# A nanobody against the anti-sigma F factor antagonist

Target, the bacterial anti-sigma F factor antagonist: MKVKISYKGTILIASLEGELDHHSAQYVRQKIDSELMKSSNRDMILDFSKVSFMDSSGIGVVIGRYKNIQKLSGKLIIINLNNQVRRIFEMSGLLKIIPVYDNLEDAIKNVKGNKNAAYK

Starting nanobody: QVQLQESGGGLVQPGGSLRLSCAASGFDIDEFLMNWVRQAPGEGREWVSSISGVPDSTYYADSVKGRFTIARDNVKNTLYLLMDSLKSDDTAVYYCARGLGLEPTAMELYDSWGQGTQVTVSS

Structure prediction before any mutation:
Amino acid sequence: MKVKISYKGTILIASLEGELDHHSAQYVRQKIDSELMKSSNRDMILDFSKVSFMDSSGIGVVIGRYKNIQKLSGKLIIINLNNQVRRIFEMSGLLKIIPVYDNLEDAIKNVKGNKNAAYK
Amino acid sequence: QVQLQESGGGLVQPGGSLRLSCAASGFDIDEFLMNWVRQAPGEGREWVSSISGVPDSTYYADSVKGRFTIARDNVKNTLYLLMDSLKSDDTAVYYCARGLGLEPTAMELYDSWGQGTQVTVSS
């Protein structure tokens, strides 16, 4: 499991690569949380384009980051789910509370649009 | 490593109360659906109660609603089942189990189980 961190404005983008399971989940938590704590970013995009496998440990990683971002009054968005990973998110109910897009550009627009709405 | 350990079972008279605990390690219980399931002698497993991986959502089987309370302590990483007004029909081994997500799901989707704690309600 590899985690690549990048930034766009206030958005922390975590690109995940490999298998997200019991063995890798703690590393992913620690890497993302460490980078979030070091910056003024309060929004997050989780990019699953290179995630080949995910089990229920991955659900915990996502819910934990969702709670962290909610504490910052920010927005968490998921992008690029394959069919297997999408089914796991569907069974967990996460798609009811976390937006999912098929590309980075749409996710970024969603973050910016909602911030403009929130000022009203 | 994911581990769940139940405790707090015992022998109690009808109308009595017990508090079950489930100590969790290897994961944070507020990130998962946490469940209590019971199994009476010679019977299948019966779902009892669930608490969601996000705050404020609790669920109960009709047979225990109003008598049992599920709770969690995120600092201690411990799940509880507070049982009041116990009946002989509540006699069972009680298991805590980790499930997916935000809502109760089929027990076939629970991926970690404790060893169970015996609750016996008899006069």
């Amino acid at each position: 499991m590899k985690v690549k961190i990048s930034y766009k404005g206030t958005i922390l983008i975590a690109s995940l690569e490999g298998e997200l399971d019991h063995h890798s989940a703690q590393y992913v938590r620690q890497k993302i949380d460490s980078e979030l704590m070091k910056s003024s970013n309060r929004d997050m995009i989780l990019d699953f384009s290179k995630v080949s496998f995910m089990d229920s440990s991955g659900i915990g990683v996502v819910i934990g980051r969702y709670k962290n971002i909610q504490k910052l009054s920010g927005k968490l968005i998921i992008i690029n789910l394959n069919n297997q990973v999408r089914r796991i998110f569907e069974m967990s109910g996460l798609l009811k509370i976390i937006p999912v897009y098929d590309n980075l550009e749409d996710a970024i627009k969603n973050v910016k649009g909602n911030k403009n709405a929130a000022y009203k | 490593q994911v581990q769940l350990q139940e405790s707090g079972g015992g022998l109690v008279q009808p109308g009595g109360s017990l508090r079950l605990s489930c100590a969790a390690s290897g994961f944070d219980i507020d990130e998962f659906l946490m469940n209590w399931v019971r199994q009476a002698p010679g019977e299948g497993r019966e779902w009892v109660s669930s608490i969601s991986g996000v705050p404020d959502s609790t669920y109960y089987a009709d047979s225990v609603k109003g008598r049992f309370t599920i709770a969690r302590d995120n600092v201690k990483n411990t799940l509880y089942l507070l049982m009041d007004s116990l009946k002989s029909d509540d006699t069972a081994v009680y298991y805590c189990a980790r499930g997916l997500g935000l809502e109760p799901t089929a027990m076939e989707l629970y991926d970690s189980w404790g060893q169970g704690t015996q609750v016996t309600v008899s006069s």

The site was largely helical. Target Gly60 and Gly64, having no side chains, left an open stretch of helix beside the nonpolar Ile59 and Ile63, with the basic Arg29, Arg65 and Lys67 nearby. The binder's CDR1 and CDR2 loops met this region, while CDR3 reached from target Ser56 to the patch around Ser92, Gly93 and Ile97. Residues are numbered sequentially along each chain, not by an antibody scheme.

All structures and outcomes described here were computed from models of the interface, not measured. Each step made one edit to the parent sequence, meaning the best design up to that point.

## 1. L102W

For binding to the target, L102W in CDR3 was predicted to be harmful. Binder Leu102 had rested against target Gly93 and Ile97, while its backbone formed a hydrogen bond with that of target Ser92. The tryptophan variant could not be placed with confidence, so its contacts were unknown. The indole may have been too bulky to let the two backbones meet.

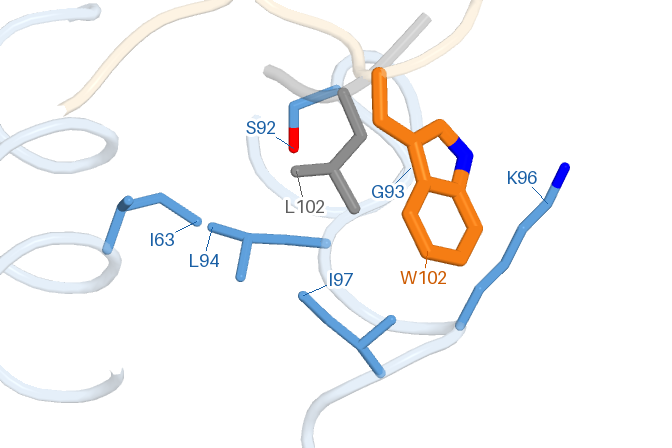
The L102W edit, with the old side chain in gray, the new one in orange, and target residues including Ser92, Gly93 and Ile97 in blue. The close-ups each come from a single predicted structure, whose polar contacts are dashed; the text counts only contacts that most of the models share.

## 2. V54W

Against the target, the V54W form was predicted to perform worse than the parent sequence. In CDR2, binder Val54 had fitted against Ile63 and Lys67, one turn apart on a target helix. No reliable binding arrangement emerged with tryptophan. A surface that suited a compact branched group plausibly left little room for fused rings.

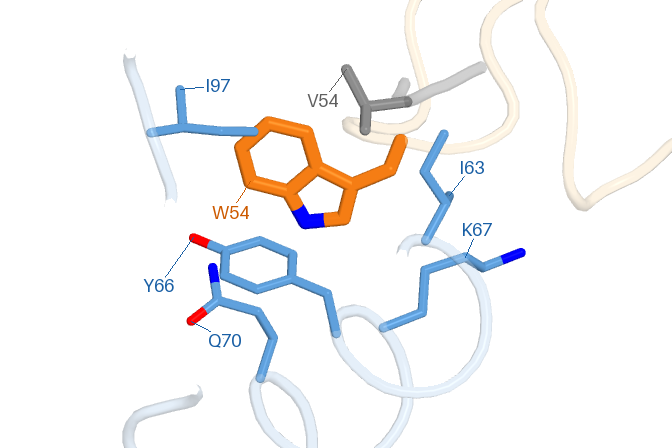
The V54W edit beside target Ile63, Tyr66 and Lys67.

## 3. L100K

The CDR3 edit L100K was computed to be strongly unfavorable. Binder Leu100 had lain against target Ser56, Ile59 and Ser92, whereas the position of the lysine variant was uncertain. Moving a charged amine out of water is costly, and none of those target residues offered an opposite charge, which may explain the large loss.

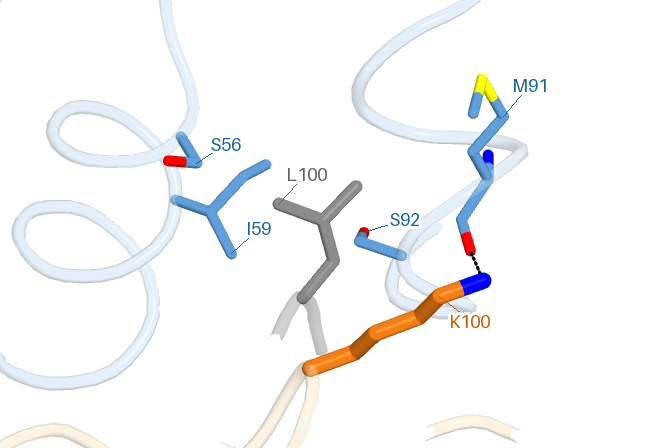
The L100K edit among target Ser56, Ile59, Met91 and Ser92.

## 4. V54Q

For predicted binding, V54Q in CDR2 was very harmful. The contacts of binder Val54 with target Ile63 and Lys67 gave way to a model too uncertain to interpret. Glutamine's amide needs hydrogen-bond partners, which an isoleucine side chain cannot supply. Together with step 2, this suggested a preference for a residue both small and nonpolar.

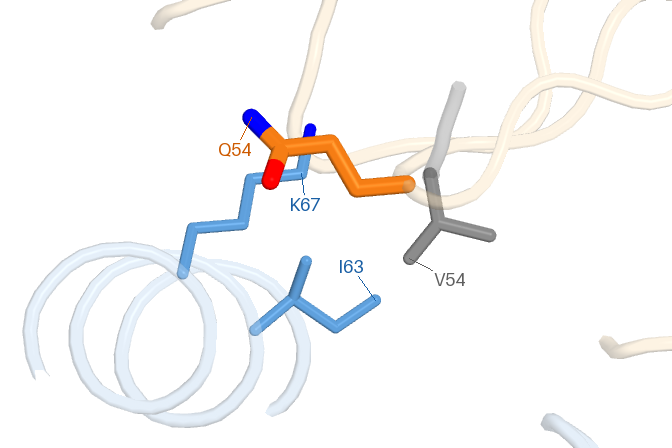
The V54Q variant laid onto the parent's pose, beside target Ile63 and Lys67.

## 5. E31Y

The E31Y form, edited in CDR1, fared worse in the models than the parent sequence. Binder Glu31 had lain across target Gly60 and Gly64 and formed a salt bridge with target Arg29. Tyrosine yielded no dependable complex. Although aromatic rings can lie well over helical glycines, any such benefit apparently failed to repay the loss of the negative charge.

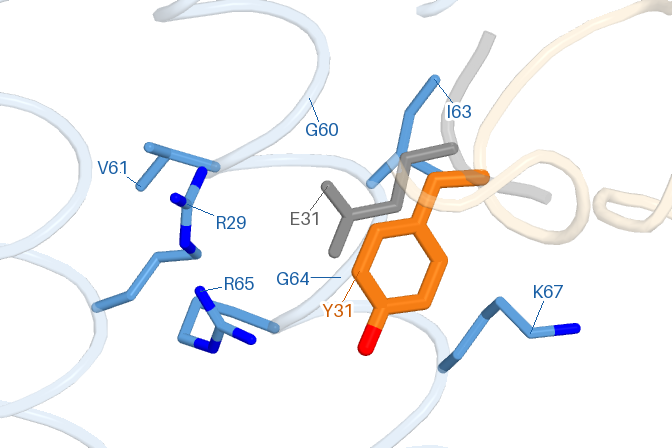
The E31Y edit near target Arg29, Gly60 and Gly64.

## 6. D111R

The charge reversal D111R in CDR3 was unfavorable in the prediction. Binder Asp111 had made a hydrogen bond with target Ser56, and the arginine's contacts could not be established. A carboxylate accepts hydrogen bonds at short reach, while arginine is a long donor. Its geometry or its positive charge could have been responsible.

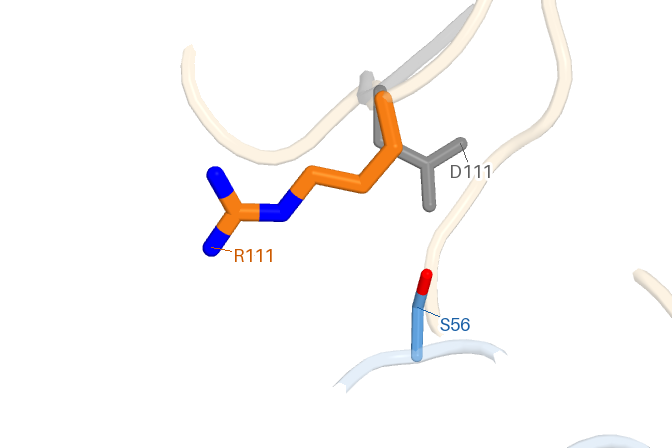
The D111R edit beside target Ser56.

## 7. E31S

For modelled binding to the target, E31S in CDR1 was severely harmful. The variant had no trustworthy placement to compare with that of the parent. Serine, being short and neutral, probably gave up both roles of binder Glu31: pairing with target Arg29 and covering target Gly60 and Gly64.

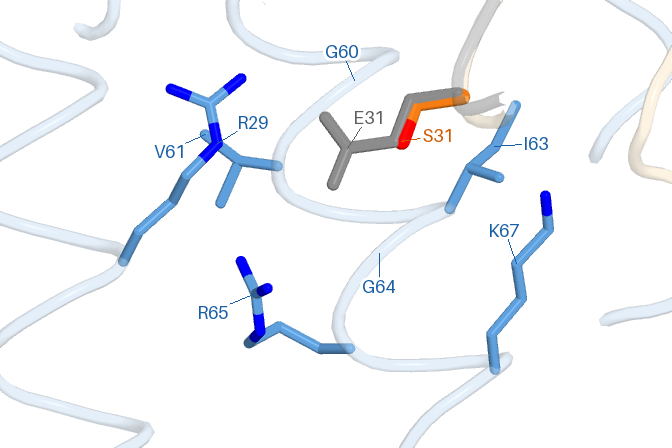
The E31S variant laid onto the parent's pose, near target Arg29, Gly60 and Gly64.

## 8. E31D

Against the target, the E31D form was expected to perform worse than the parent sequence. Aspartate preserved the charge with which binder Glu31 had engaged target Arg29, but it was shorter by one methylene group, and its binding geometry remained unresolved. Charge alone therefore seemed insufficient. The carboxylate probably also needed glutamate's reach across the target glycines.

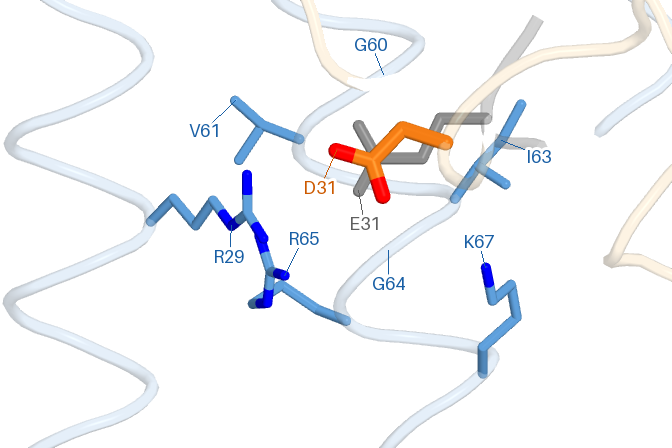
The E31D edit near target Arg29, Gly60, Gly64 and Arg65.

## 9. D30Q

The CDR1 edit D30Q was computed to be unfavorable. Binder Asp30 had held target Lys67 through a salt bridge and a backbone hydrogen bond. The glutamine variant could not be positioned reliably, but a neutral amide cannot form that salt bridge, and it presumably offered little in exchange. The starting design remained the parent sequence.

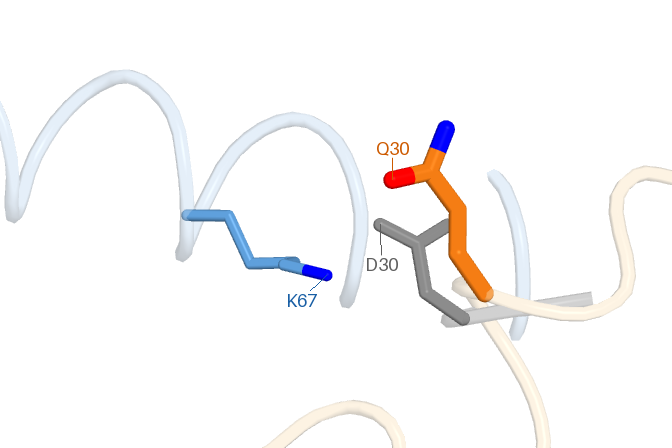
The D30Q edit beside target Lys67.

## 10. D30W

For binding to the target, D30W in CDR1 was predicted to be beneficial, and it entered the parent sequence. Binder Trp30 lost the aspartate's salt bridge but kept the backbone hydrogen bond to target Lys67, and it now packed against both that lysine and target Gly64.

A broad indole can cover the backbone exposed at a glycine as well as the hydrocarbon stem of a lysine. Since glutamine had also removed the charge and fared worse, the added packing was the likely source of the gain.

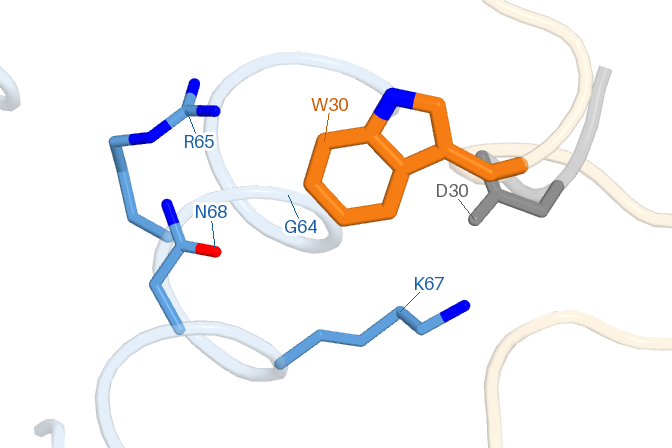
The D30W edit beside target Gly64, Arg65, Lys67 and Asn68.

## 11. L102Y

The L102Y form was predicted to perform far worse than the parent sequence, which now carried Trp30. In that parent's CDR3, Leu102 still touched target Gly93 and Ile97 and shared a backbone hydrogen bond with target Ser92. Tyrosine gave no credible bound arrangement. As with tryptophan at this position, a rigid ring may have fitted poorly where a branched aliphatic group had sat.

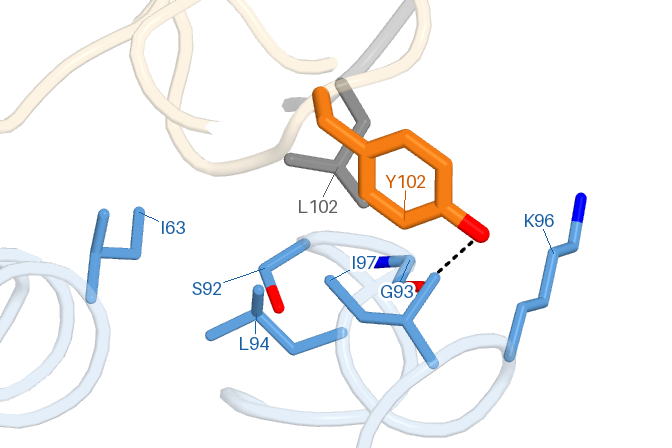
The L102Y edit near target Ser92, Gly93 and Ile97.

## 12. E31L

The CDR1 edit E31L was strongly unfavorable in the models. In the Trp30 parent, binder Glu31 formed salt bridges with target Arg65 as well as Arg29, while still covering Gly60 and Gly64. Leucine could pair with neither arginine, and its placement was uncertain. All the replacements tried here pointed to a joint need for negative charge and sufficient length.

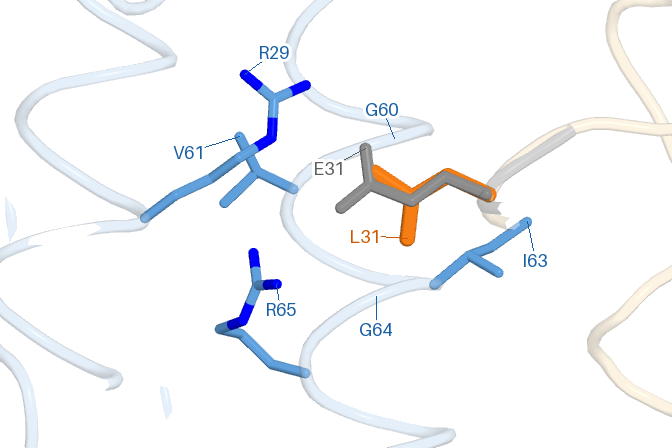
The E31L variant laid onto the parent's pose, near target Arg29, Gly60, Gly64 and Arg65.

## 13. L102H

For computed binding, L102H in CDR3 was very harmful. The model was too uncertain to show whether the leucine's contacts with target Ser92, Gly93 and Ile97 survived. Histidine is smaller than tyrosine or tryptophan, so bulk alone seemed an incomplete explanation. Its flat, polar ring was probably a poor partner for target Ile97.

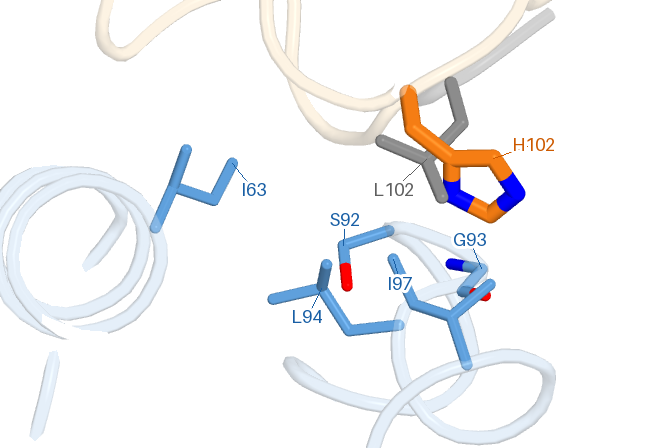
The L102H edit near target Ser92, Gly93, Leu94 and Ile97.

## 14. L102K

Against the target, the L102K form was modelled as far worse than the parent sequence. No dependable contacts could be assigned in place of those of binder Leu102. Lysine is flexible, but it would bring a charge toward the nonpolar target Ile97 and the similarly charged target Lys96. Neither rings nor a charged chain appeared able to reproduce leucine's fit.

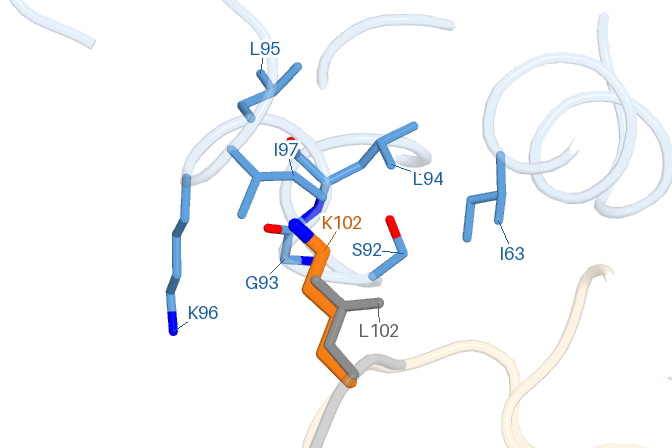
The L102K variant laid onto the parent's pose, near target Gly93, Lys96 and Ile97.

## 15. G26T

The CDR1 edit G26T was predicted to be unfavorable. Binder Gly26 had only grazed His22 in a target loop, and threonine made no persistent contact with the target. The contacts did not explain the loss. Glycine may have allowed a loop conformation less accessible to threonine, and it stayed in the parent sequence.

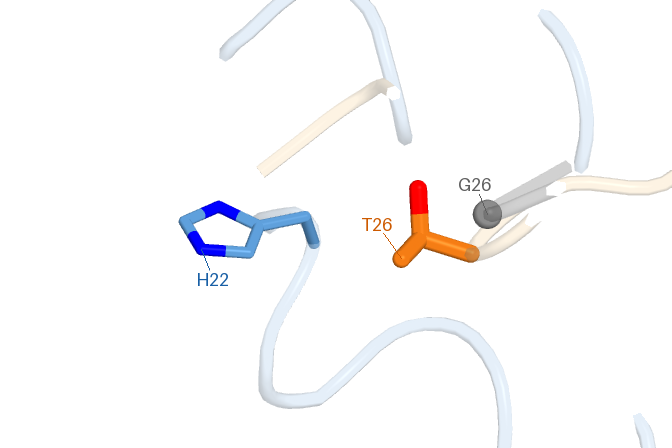
The G26T edit near target His22.

## 16. L100I

For binding to the target, L100I in CDR3 was predicted to be highly beneficial, and it joined D30W in the parent sequence. Before this edit, binder Leu100 had rested on target Ser56 and Ile59. Ile100 kept the contact with Ile59 and met target Met91 in place of Ser56.

Isoleucine has the same size as leucine but branches closer to the backbone. That shape may have directed its hydrocarbon toward a more nonpolar part of the site, a reading consistent with the poor result for lysine in step 3.

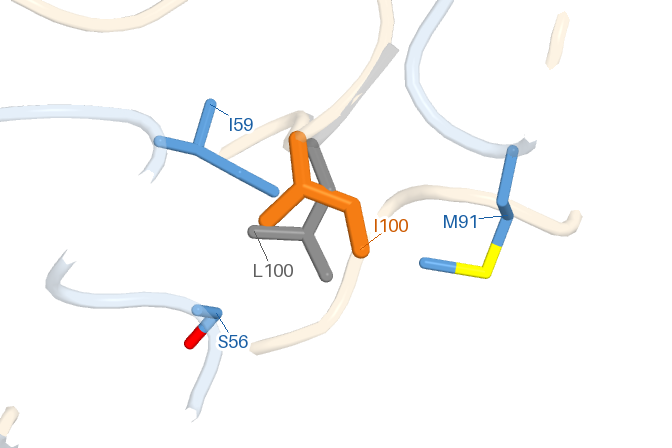
The L100I edit among target Ser56, Ile59 and Met91.

## 17. D28P

Against the target, the D28P form was predicted to perform better than the parent sequence, and the edit was kept. In CDR1, binder Asp28 had formed a salt bridge with target Arg29, whereas Pro28 packed against the same residue.

Proline restricts the backbone and may have steadied the loop in its bound shape. The lost salt bridge may also have been dispensable because binder Glu31 still paired with that arginine.

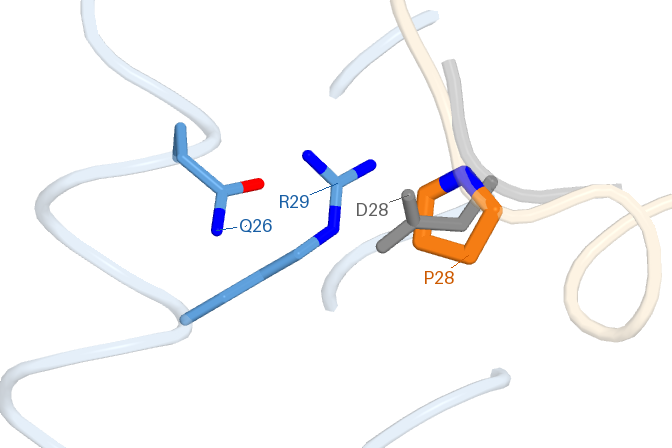
The D28P edit beside target Gln26 and Arg29.

## The resulting design

The best design carried D28P, D30W and L100I. It ranked far above the start in predicted binding, and its interface was modelled with confidence.

Final nanobody: QVQLQESGGGLVQPGGSLRLSCAASGFPIWEFLMNWVRQAPGEGREWVSSISGVPDSTYYADSVKGRFTIARDNVKNTLYLLMDSLKSDDTAVYYCARGIGLEPTAMELYDSWGQGTQVTVSS

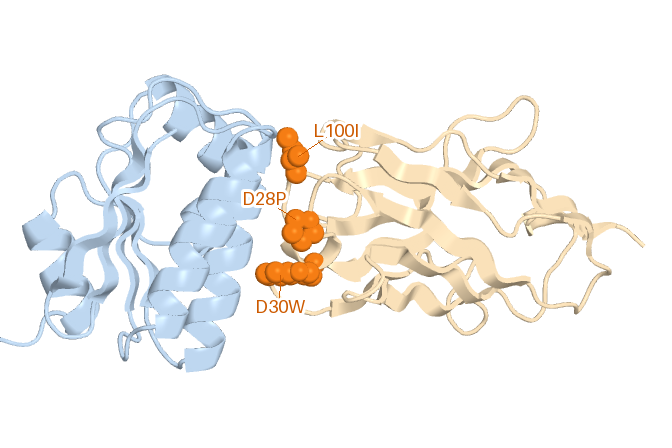
The whole final complex, with the target in pale blue, the binder in pale orange, and the side chains that differ from the start as orange spheres.

## What this target wants from a binder

Along the glycine-bearing helix, the predictions favored close packing combined with a well-placed acid. Binder position 31 called for glutamate, which covered target Gly60 and Gly64 and reached target Arg29 and Arg65. Shorter or uncharged replacements all lost ground. Other salt bridges could be traded for packing, with binder Trp30 against target Gly64 and Lys67, and binder Pro28 against target Arg29.

At the nonpolar patches, the predictions favored branched aliphatic side chains. In the final model, binder Val54 met target Ile63, Tyr66, Lys67 and Ile97, and binder Leu102 lay on target Gly93 and Ile97 with its backbone bonded to Ser92. Binder Ile100 rested on target Ile59, while the contact with target Met91 now fell to binder Leu109. Aspartate was preferred to arginine at binder position 111, facing target Ser56, and glycine to threonine at binder position 26.

The changes to avoid, on these predictions, were large rings or polar groups at binder positions 54 and 102, positive charges at 100, 102 and 111, and the removal of a salt bridge without new packing to replace it.